Side-chain replacements in a nanobody against quinol monooxygenase YgiN

The starting design was a nanobody modelled against quinol monooxygenase YgiN from Paraburkholderia, with its CDR loops set against a patch of helix, strand and loop. Residues are numbered sequentially along each chain shown, without an antibody numbering scheme.

Target: MKFTVLAAASFAAVALFSNAASAAQSETLAADPVYAVVHVDIEPPKVPDALPALRAFEAQAKQDPAVASIDILQQTGAENHFTLVEVLKSKAAYDAFVSRPYVRTLRETLQPILGGPFDERLHHVMP

Starting design: QVQLVETGGGLVQPGGSLRLSCTASGFTFDFYQMTWYRQAPGKQRELVAVISPGGWMTNYTDSVRGRFTISRDNTKNMVYLQMNSLKPEDTAVYYCNVQDLDSWGQGTQVTVSS

Computed backbone of the complex, before any changes:
Amino acid sequence: MKFTVLAAASFAAVALFSNAASAAQSETLAADPVYAVVHVDIEPPKVPDALPALRAFEAQAKQDPAVASIDILQQTGAENHFTLVEVLKSKAAYDAFVSRPYVRTLRETLQPILGGPFDERLHHVMP
Amino acid sequence: QVQLVETGGGLVQPGGSLRLSCTASGFTFDFYQMTWYRQAPGKQRELVAVISPGGWMTNYTDSVRGRFTISRDNTKNMVYLQMNSLKPEDTAVYYCNVQDLDSWGQGTQVTVSS
Repeated sequence: MKFTVLAAASFAAVALFSNAASAAQSETLAADPVYAVVHVDIEPPKVPDALPALRAFEAQAKQDPAVASIDILQQTGAENHFTLVEVLKSKAAYDAFVSRPYVRTLRETLQPILGGPFDERLHHVMP
Repeated sequence: QVQLVETGGGLVQPGGSLRLSCTASGFTFDFYQMTWYRQAPGKQRELVAVISPGGWMTNYTDSVRGRFTISRDNTKNMVYLQMNSLKPEDTAVYYCNVQDLDSWGQGTQVTVSS
């Protein structure tokens, strides 16, 4: 069995460098992200205590290399309920993220003021 | 198909300890929040403890806080409930459960009596 390799001279060399760079970026962008959707129910009188903690957490998560994006949503008409939409770059990034000191700080601050159990669900993008 | 098997229940004196285990199969275990429930005779099933998919966040009903510890081993598809300082009011059948999957095991009986 024989392979014929065509050497496309100078243009192929440029294309190969462009393809290598694109492949490297594509490999990085093709990571399998994890969407962590977290529902947090705060005791209604304690919402003022939760807001600064949620804002500080959001600011730090936006700088975290494990985090692709984060949105903290406050439910219209039930303002003691928050939904965190956290996009981690991979499952390994999620595992690193949940061990961050600032993430533990948020959870330690929120736990005594939860109005009910939290609900965290991990998702992958639908194939 | 989802299967949940609880073990480790038994008869224990007040102040004693038990460790419950739950073996899970039929789903991607480390993507799911896991919960322990209990049901005493004549009562509704009640939440006892919850643990996040990564194992880093836990919560407890007030009556067990400080006495019970939920944990998980994602490499073995196991969730645990360490129960210390047991009281007669902890007497119940204990069940593990998985978030959105409507599947229940047989449970394991815990009886605390002097």

In CDR1, Asp30 formed a salt bridge with the target's Lys91, Phe31 lay against Lys91 and Leu122, and Gln33 hydrogen-bonded to the backbone of Phe118 and Glu120. In CDR2, Pro53 rested on the target's Glu120 and Leu122, Trp56 covered the helical residues Val98, Val103 and Arg107, and Val50, Ser52, Met57 and Asn59 gathered around the target's Phe118. Framework Leu47 met the target's Pro117, and Asp100 in CDR3 paired with its Arg121. All structures and outcomes here came from computer prediction, with no laboratory measurement behind them.

The first round tried D30S in CDR1, which was predicted to impair binding severely. Asp30 had offered a negative charge to the target's Lys91, and with serine the nanobody could no longer be placed reliably. A short, neutral side chain cannot form a salt bridge, which suggests that the pairing helped anchor the loop.

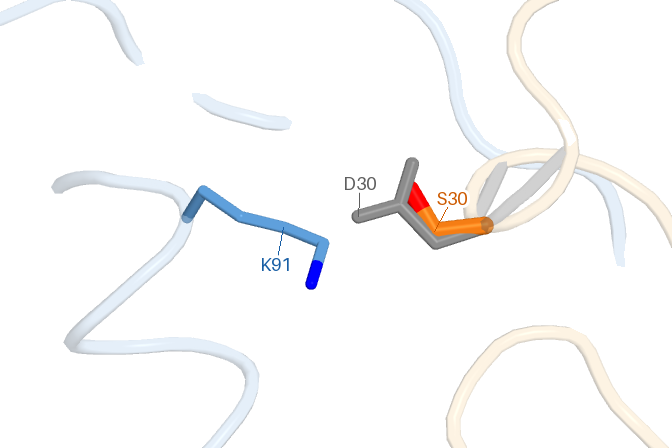
D30S laid onto the earlier design's pose beside Lys91, with the old side chain gray, the new one orange and target residues blue. Each close-up shows one of several predicted models, with close polar atoms joined by dashes; only those that persist from model to model count as bonds in the text.

Next came P53L in CDR2, and it was predicted to be very damaging. Proline had fitted against the target's strand residues Glu120 and Leu122, whereas the leucine variant had no dependable binding position. Leucine reaches farther and frees the backbone that proline restrains, and either change could have mattered.

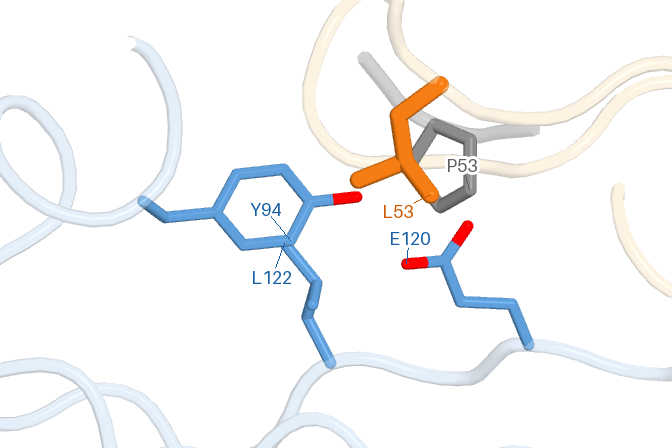
P53L with the target's Tyr94, Glu120 and Leu122.

With F31I in CDR1 and V50D in CDR2 together, the nanobody was predicted to bind far more weakly. No trustworthy complex emerged. The pair removed an aromatic ring from the target's Lys91 and Leu122 and put a charge where valine had touched its hydrophobic Phe118. Both were plausible costs, but this round could not separate them.

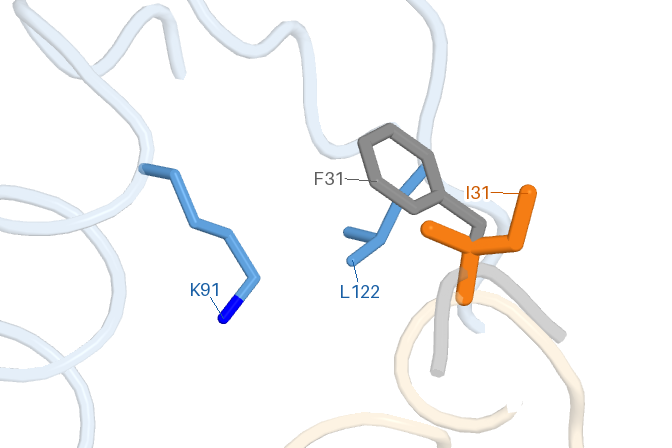
F31I with the target's Lys91 and Leu122.

The CDR2 replacement M57F was predicted to improve binding. Methionine had touched the target's loop residues Leu114 and Phe118, while phenylalanine lay against helical Val98, Val103, Arg104 and Arg107. Valines and the long stems of arginines offer a good bed for a flat ring. The binder's Trp56 also gained contact with Ser99, although Leu47, Val50 and Ser52 drew away from the target loop. The trade apparently paid, and this became the running best.

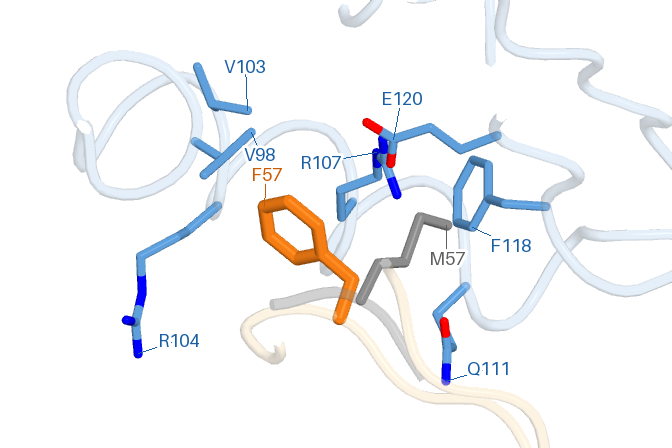
M57F among the target's Val98, Val103, Arg104, Arg107, Gln111, Phe118 and Glu120.

On that background, D30L in CDR1 and T58L in CDR2 were together predicted to be highly harmful. The position of the nanobody became uncertain. Leu30 could not keep the salt bridge to the target's Lys91, echoing the serine result. Thr58 had bonded to the target's Gln111 through its backbone, which leucine could in principle also do, so the lost charge was the likelier cause, though it was not isolated.

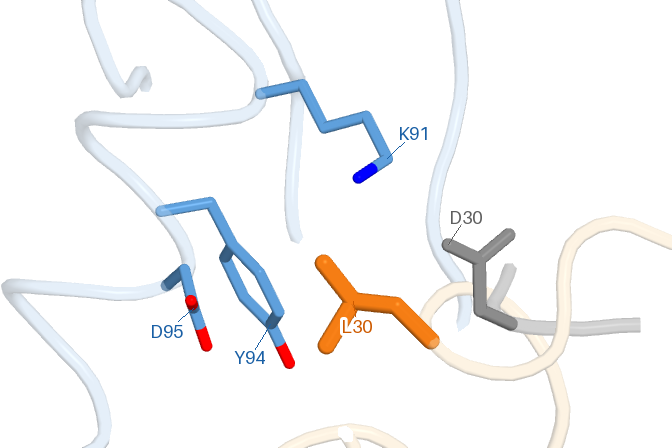
D30L near the target's Lys91, Tyr94 and Asp95.

F31L, in CDR1, was predicted to weaken binding greatly compared with the running best. Phenylalanine had spanned the target's Lys91 and Leu122, and with leucine no convincing arrangement was found. Since leucine is also hydrophobic, the site seemed to need the breadth or flatness of a ring.

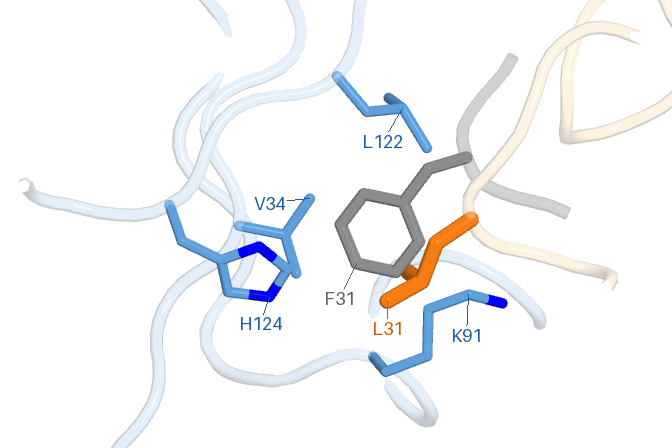
F31L with the target's Val34, Lys91, Leu122 and His124.

The following round tested F31I alone, and it was predicted to be severely damaging. Branched isoleucine likewise gave no credible complex in place of the ring's contacts with the target's Lys91 and Leu122. This replacement could thus do great harm without V50D, whose own effect remained unknown.

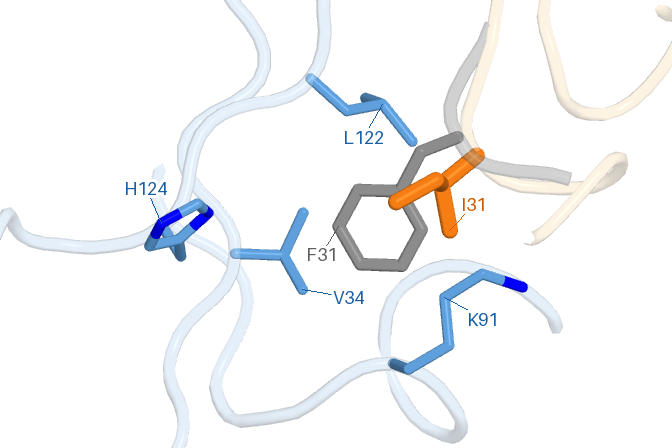
F31I beside the target's Val34, Lys91, Leu122 and His124.

In CDR2, W56N was predicted to be advantageous. Tryptophan had by then been lying across the target's Val98, Ser99 and Arg104. Asparagine kept the Val98 contact, and a hydrogen bond involving backbone now linked it to Arg104, while the binder's Asn59 came against the target's Gln111. With Phe57 already covering the helix, a small polar neighbor may have fitted better than a second bulky ring. The replacement joined M57F in the running best.

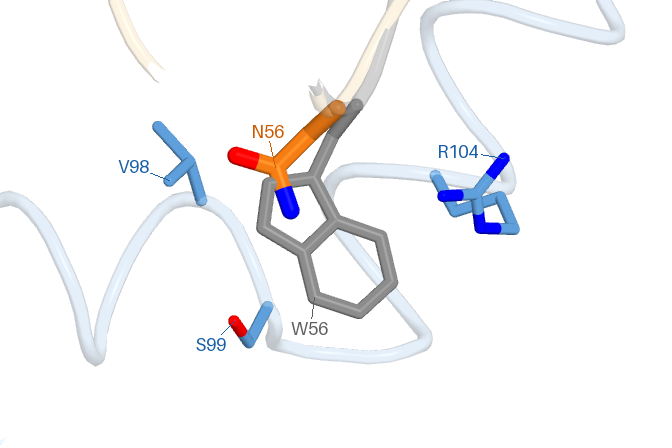
W56N with the target's Val98, Ser99 and Arg104.

Combining F31W in CDR1 with D100S in CDR3 gave a design predicted to bind more tightly. Tryptophan retained the contacts with the target's Lys91 and Leu122 and extended to Val34, His123 and His124. Ser100 still touched the target's Arg121 but gave up the salt bridge, and the binder's Thr58 lost its backbone bond to Gln111. The wider aromatic surface was an appealing explanation, although neither replacement was tested alone. Both were carried forward.

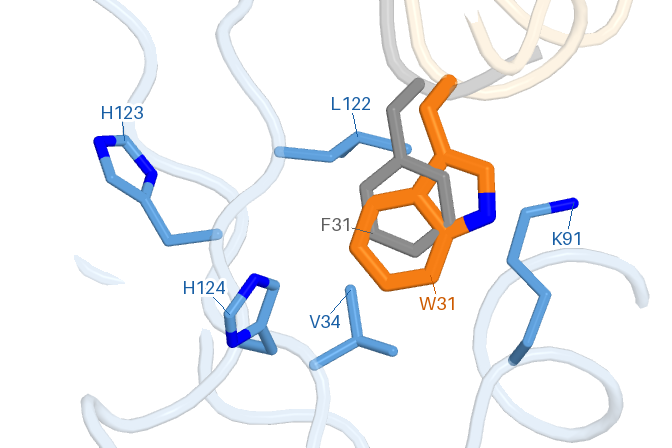
F31W with the target's Val34, Lys91, Leu122, His123 and His124.

G54S in CDR2 was predicted to be harmless, leaving binding about the same. Glycine had only grazed the target's Tyr94, and serine lightly brushed Tyr94 and Val98. Nearby, the binder's Asn56 exchanged its close fit against Val98 for a hydrogen bond to that residue's backbone. There seemed to be room for a small side chain but little to gain, and the running best kept glycine.

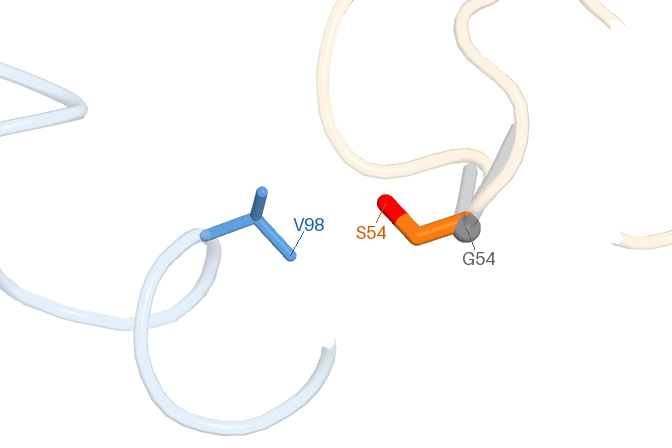
G54S next to the target's Val98.

Another CDR2 replacement, P53Y, was predicted to impair binding heavily. Proline's seat on the target's Glu120 and Leu122 gave way to a complex too uncertain to interpret. A large ring may have been hard to accommodate where a compact one had sat.

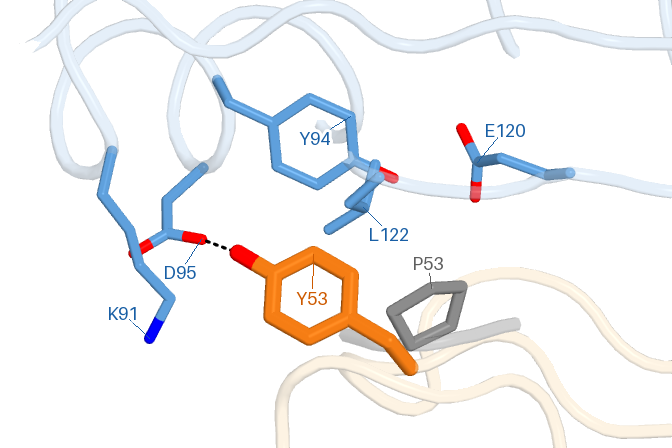
P53Y with the target's Lys91, Tyr94, Asp95, Glu120 and Leu122.

The pair W31D in CDR1 and S100D in CDR3 was predicted to be very harmful. Asp31 formed a salt bridge with the target's Lys91 and a backbone-to-backbone hydrogen bond with Leu122, and Asp100 restored the bridge to Arg121. These polar gains apparently could not replace tryptophan's broad coverage from Val34 to His124. Since Asp100 had been present in earlier running bests, suspicion fell mainly on the loss of the ring.

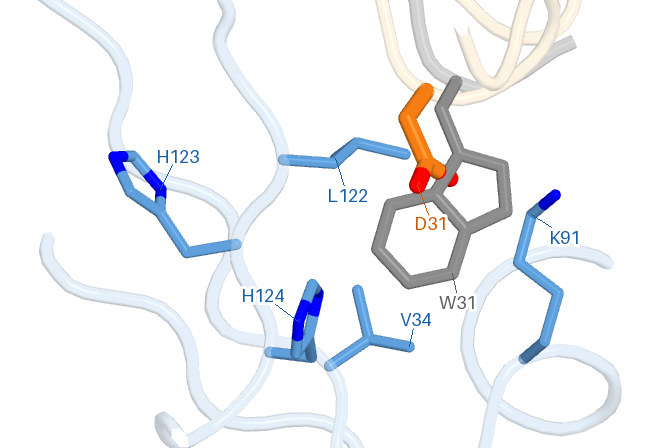
W31D with the target's Val34, Lys91, Leu122, His123 and His124.

With T58D in CDR2, the design was predicted to bind much more weakly. Threonine had been only just in reach of the target's Gln111, and aspartate found no lasting partner. Next door, however, the binder's Phe57 left Val98 and Arg104 and picked up Phe118. The harm was probably indirect, arising from a shift of that ring on the helix.

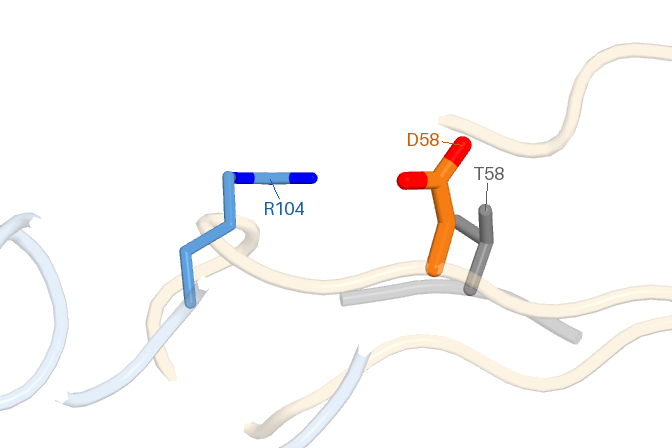
T58D near the target's Arg104.

S52G and N56D, both in CDR2, were jointly predicted to be strongly damaging. Glycine lost serine's faint contact with the target's Glu120. Asp56 kept Val98 and gained a salt bridge to Arg107, but lost the bond to Arg104 and sat near the like-charged Glu120. Meanwhile the binder's Phe57 moved from Val98, Val103 and Arg104 to Phe118 and Glu120. Charge repulsion or a looser loop could have displaced it, and the two were not tested separately.

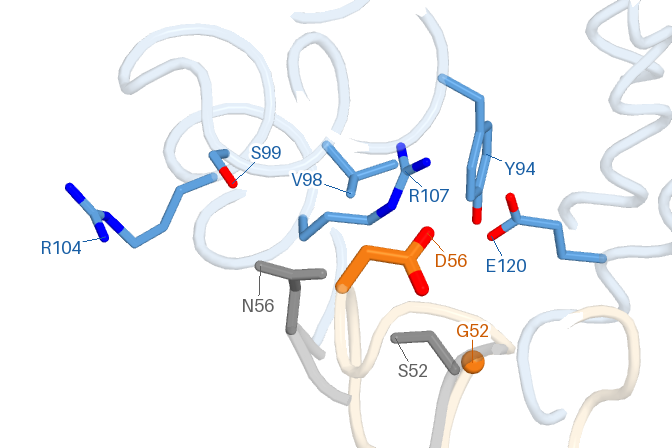
N56D and S52G with the target's Tyr94, Val98, Ser99, Arg104, Arg107 and Glu120.

P53I in CDR2 was predicted to be tolerated, with little change in binding. Isoleucine kept the target's Glu120 and Leu122 and added Tyr94, and the binder's Asp30 gained a backbone-mediated bond to Lys91. In exchange, Asn56 and Phe57 loosened from Val98, and Asn56 traded its bond to Arg104 for one to the Val98 backbone. Branching close to the backbone may suit this spot better than the shapes of leucine or tyrosine, although leucine had been tried on a different background. The running best retained proline.

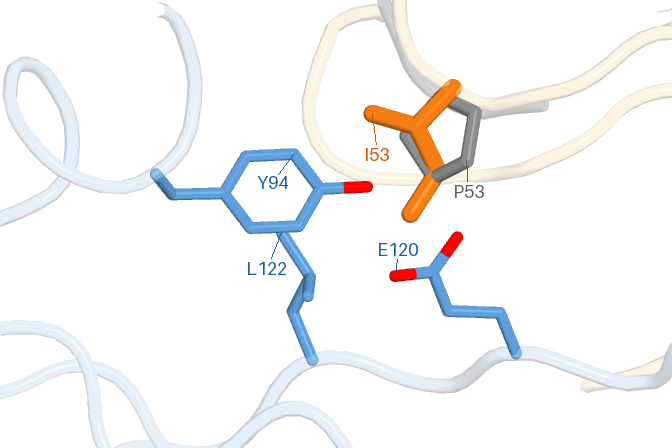
P53I with the target's Tyr94, Glu120 and Leu122.

For V50G in CDR2, the prediction was far weaker binding. Valine had only skimmed the target's Pro117, and glycine made no persistent contact. So small a loss did not explain the result, though valine may have supported the nanobody's own structure beneath the loop.

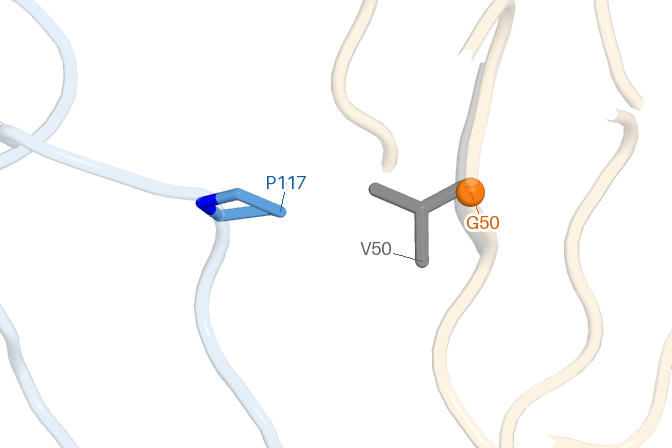
V50G near the target's Pro117.

F57L in CDR2 was predicted to impair binding greatly. Leucine kept the target's Arg107 but left Val98, Val103 and Arg104, touching Phe118 instead. The binder's Gly54 regained a backbone bond to Tyr94 and Asn59 returned to Phe118, without making up the difference. Like methionine before it, leucine settled toward the target loop, suggesting that the ring was what held this position against the helix.

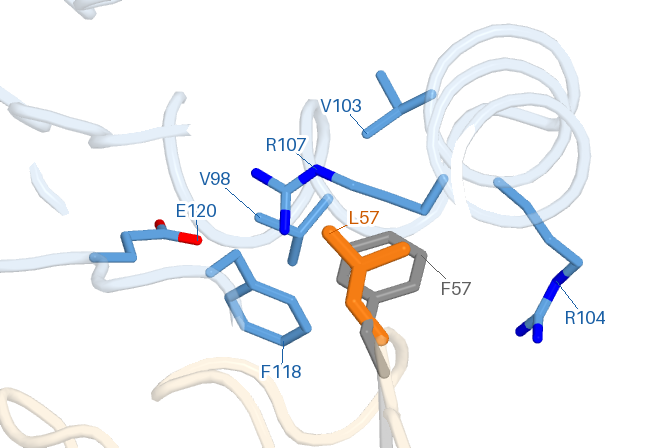
F57L with the target's Val98, Val103, Arg104, Arg107, Phe118 and Glu120.

The best design overall carried F31W, W56N, M57F and D100S. It was predicted to bind far more tightly than the starting design, with a confidently modelled interface.

Final design: QVQLVETGGGLVQPGGSLRLSCTASGFTFDWYQMTWYRQAPGKQRELVAVISPGGNFTNYTDSVRGRFTISRDNTKNMVYLQMNSLKPEDTAVYYCNVQSLDSWGQGTQVTVSS

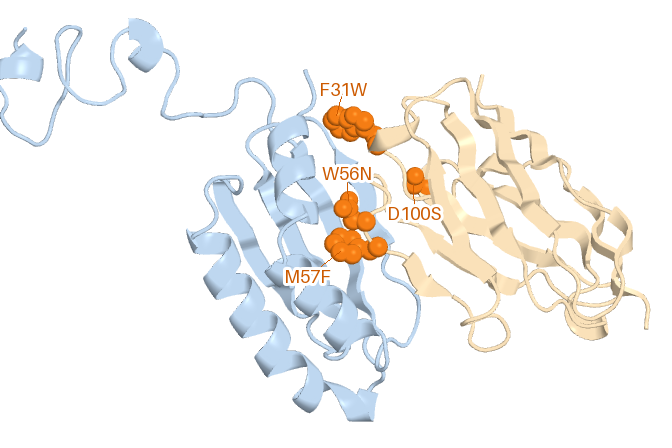
The whole final complex, with the target pale blue, the binder pale orange and the side chains that differ from the start as orange spheres.

For this target, the predictions favored an aromatic anchor in each of the first two CDR loops. Binder position 31 wanted a broad ring over the target's Lys91 and Leu122, with tryptophan also reaching Val34, His123 and His124. Position 57 wanted phenylalanine against Val98, Val103, Arg104 and Arg107. Around these, the favored binder kept Asp30 paired with Lys91, a small neutral polar residue at 56, and proline or isoleucine at 53. Gln33, never varied, held on to the target backbone at Phe118 and Glu120, while serine at 100 sufficed beside Arg121 in the presence of Trp31.

The predictions argued against swapping either ring for an aliphatic side chain, removing the charge at 30, placing leucine or tyrosine at 53, or putting glycine at 50 or aspartate at 58, even though those last two positions hardly met the target. Added salt bridges did not rescue designs in which a ring was lost or displaced, so the modelled interface rewarded keeping both rings seated above adding charge pairs.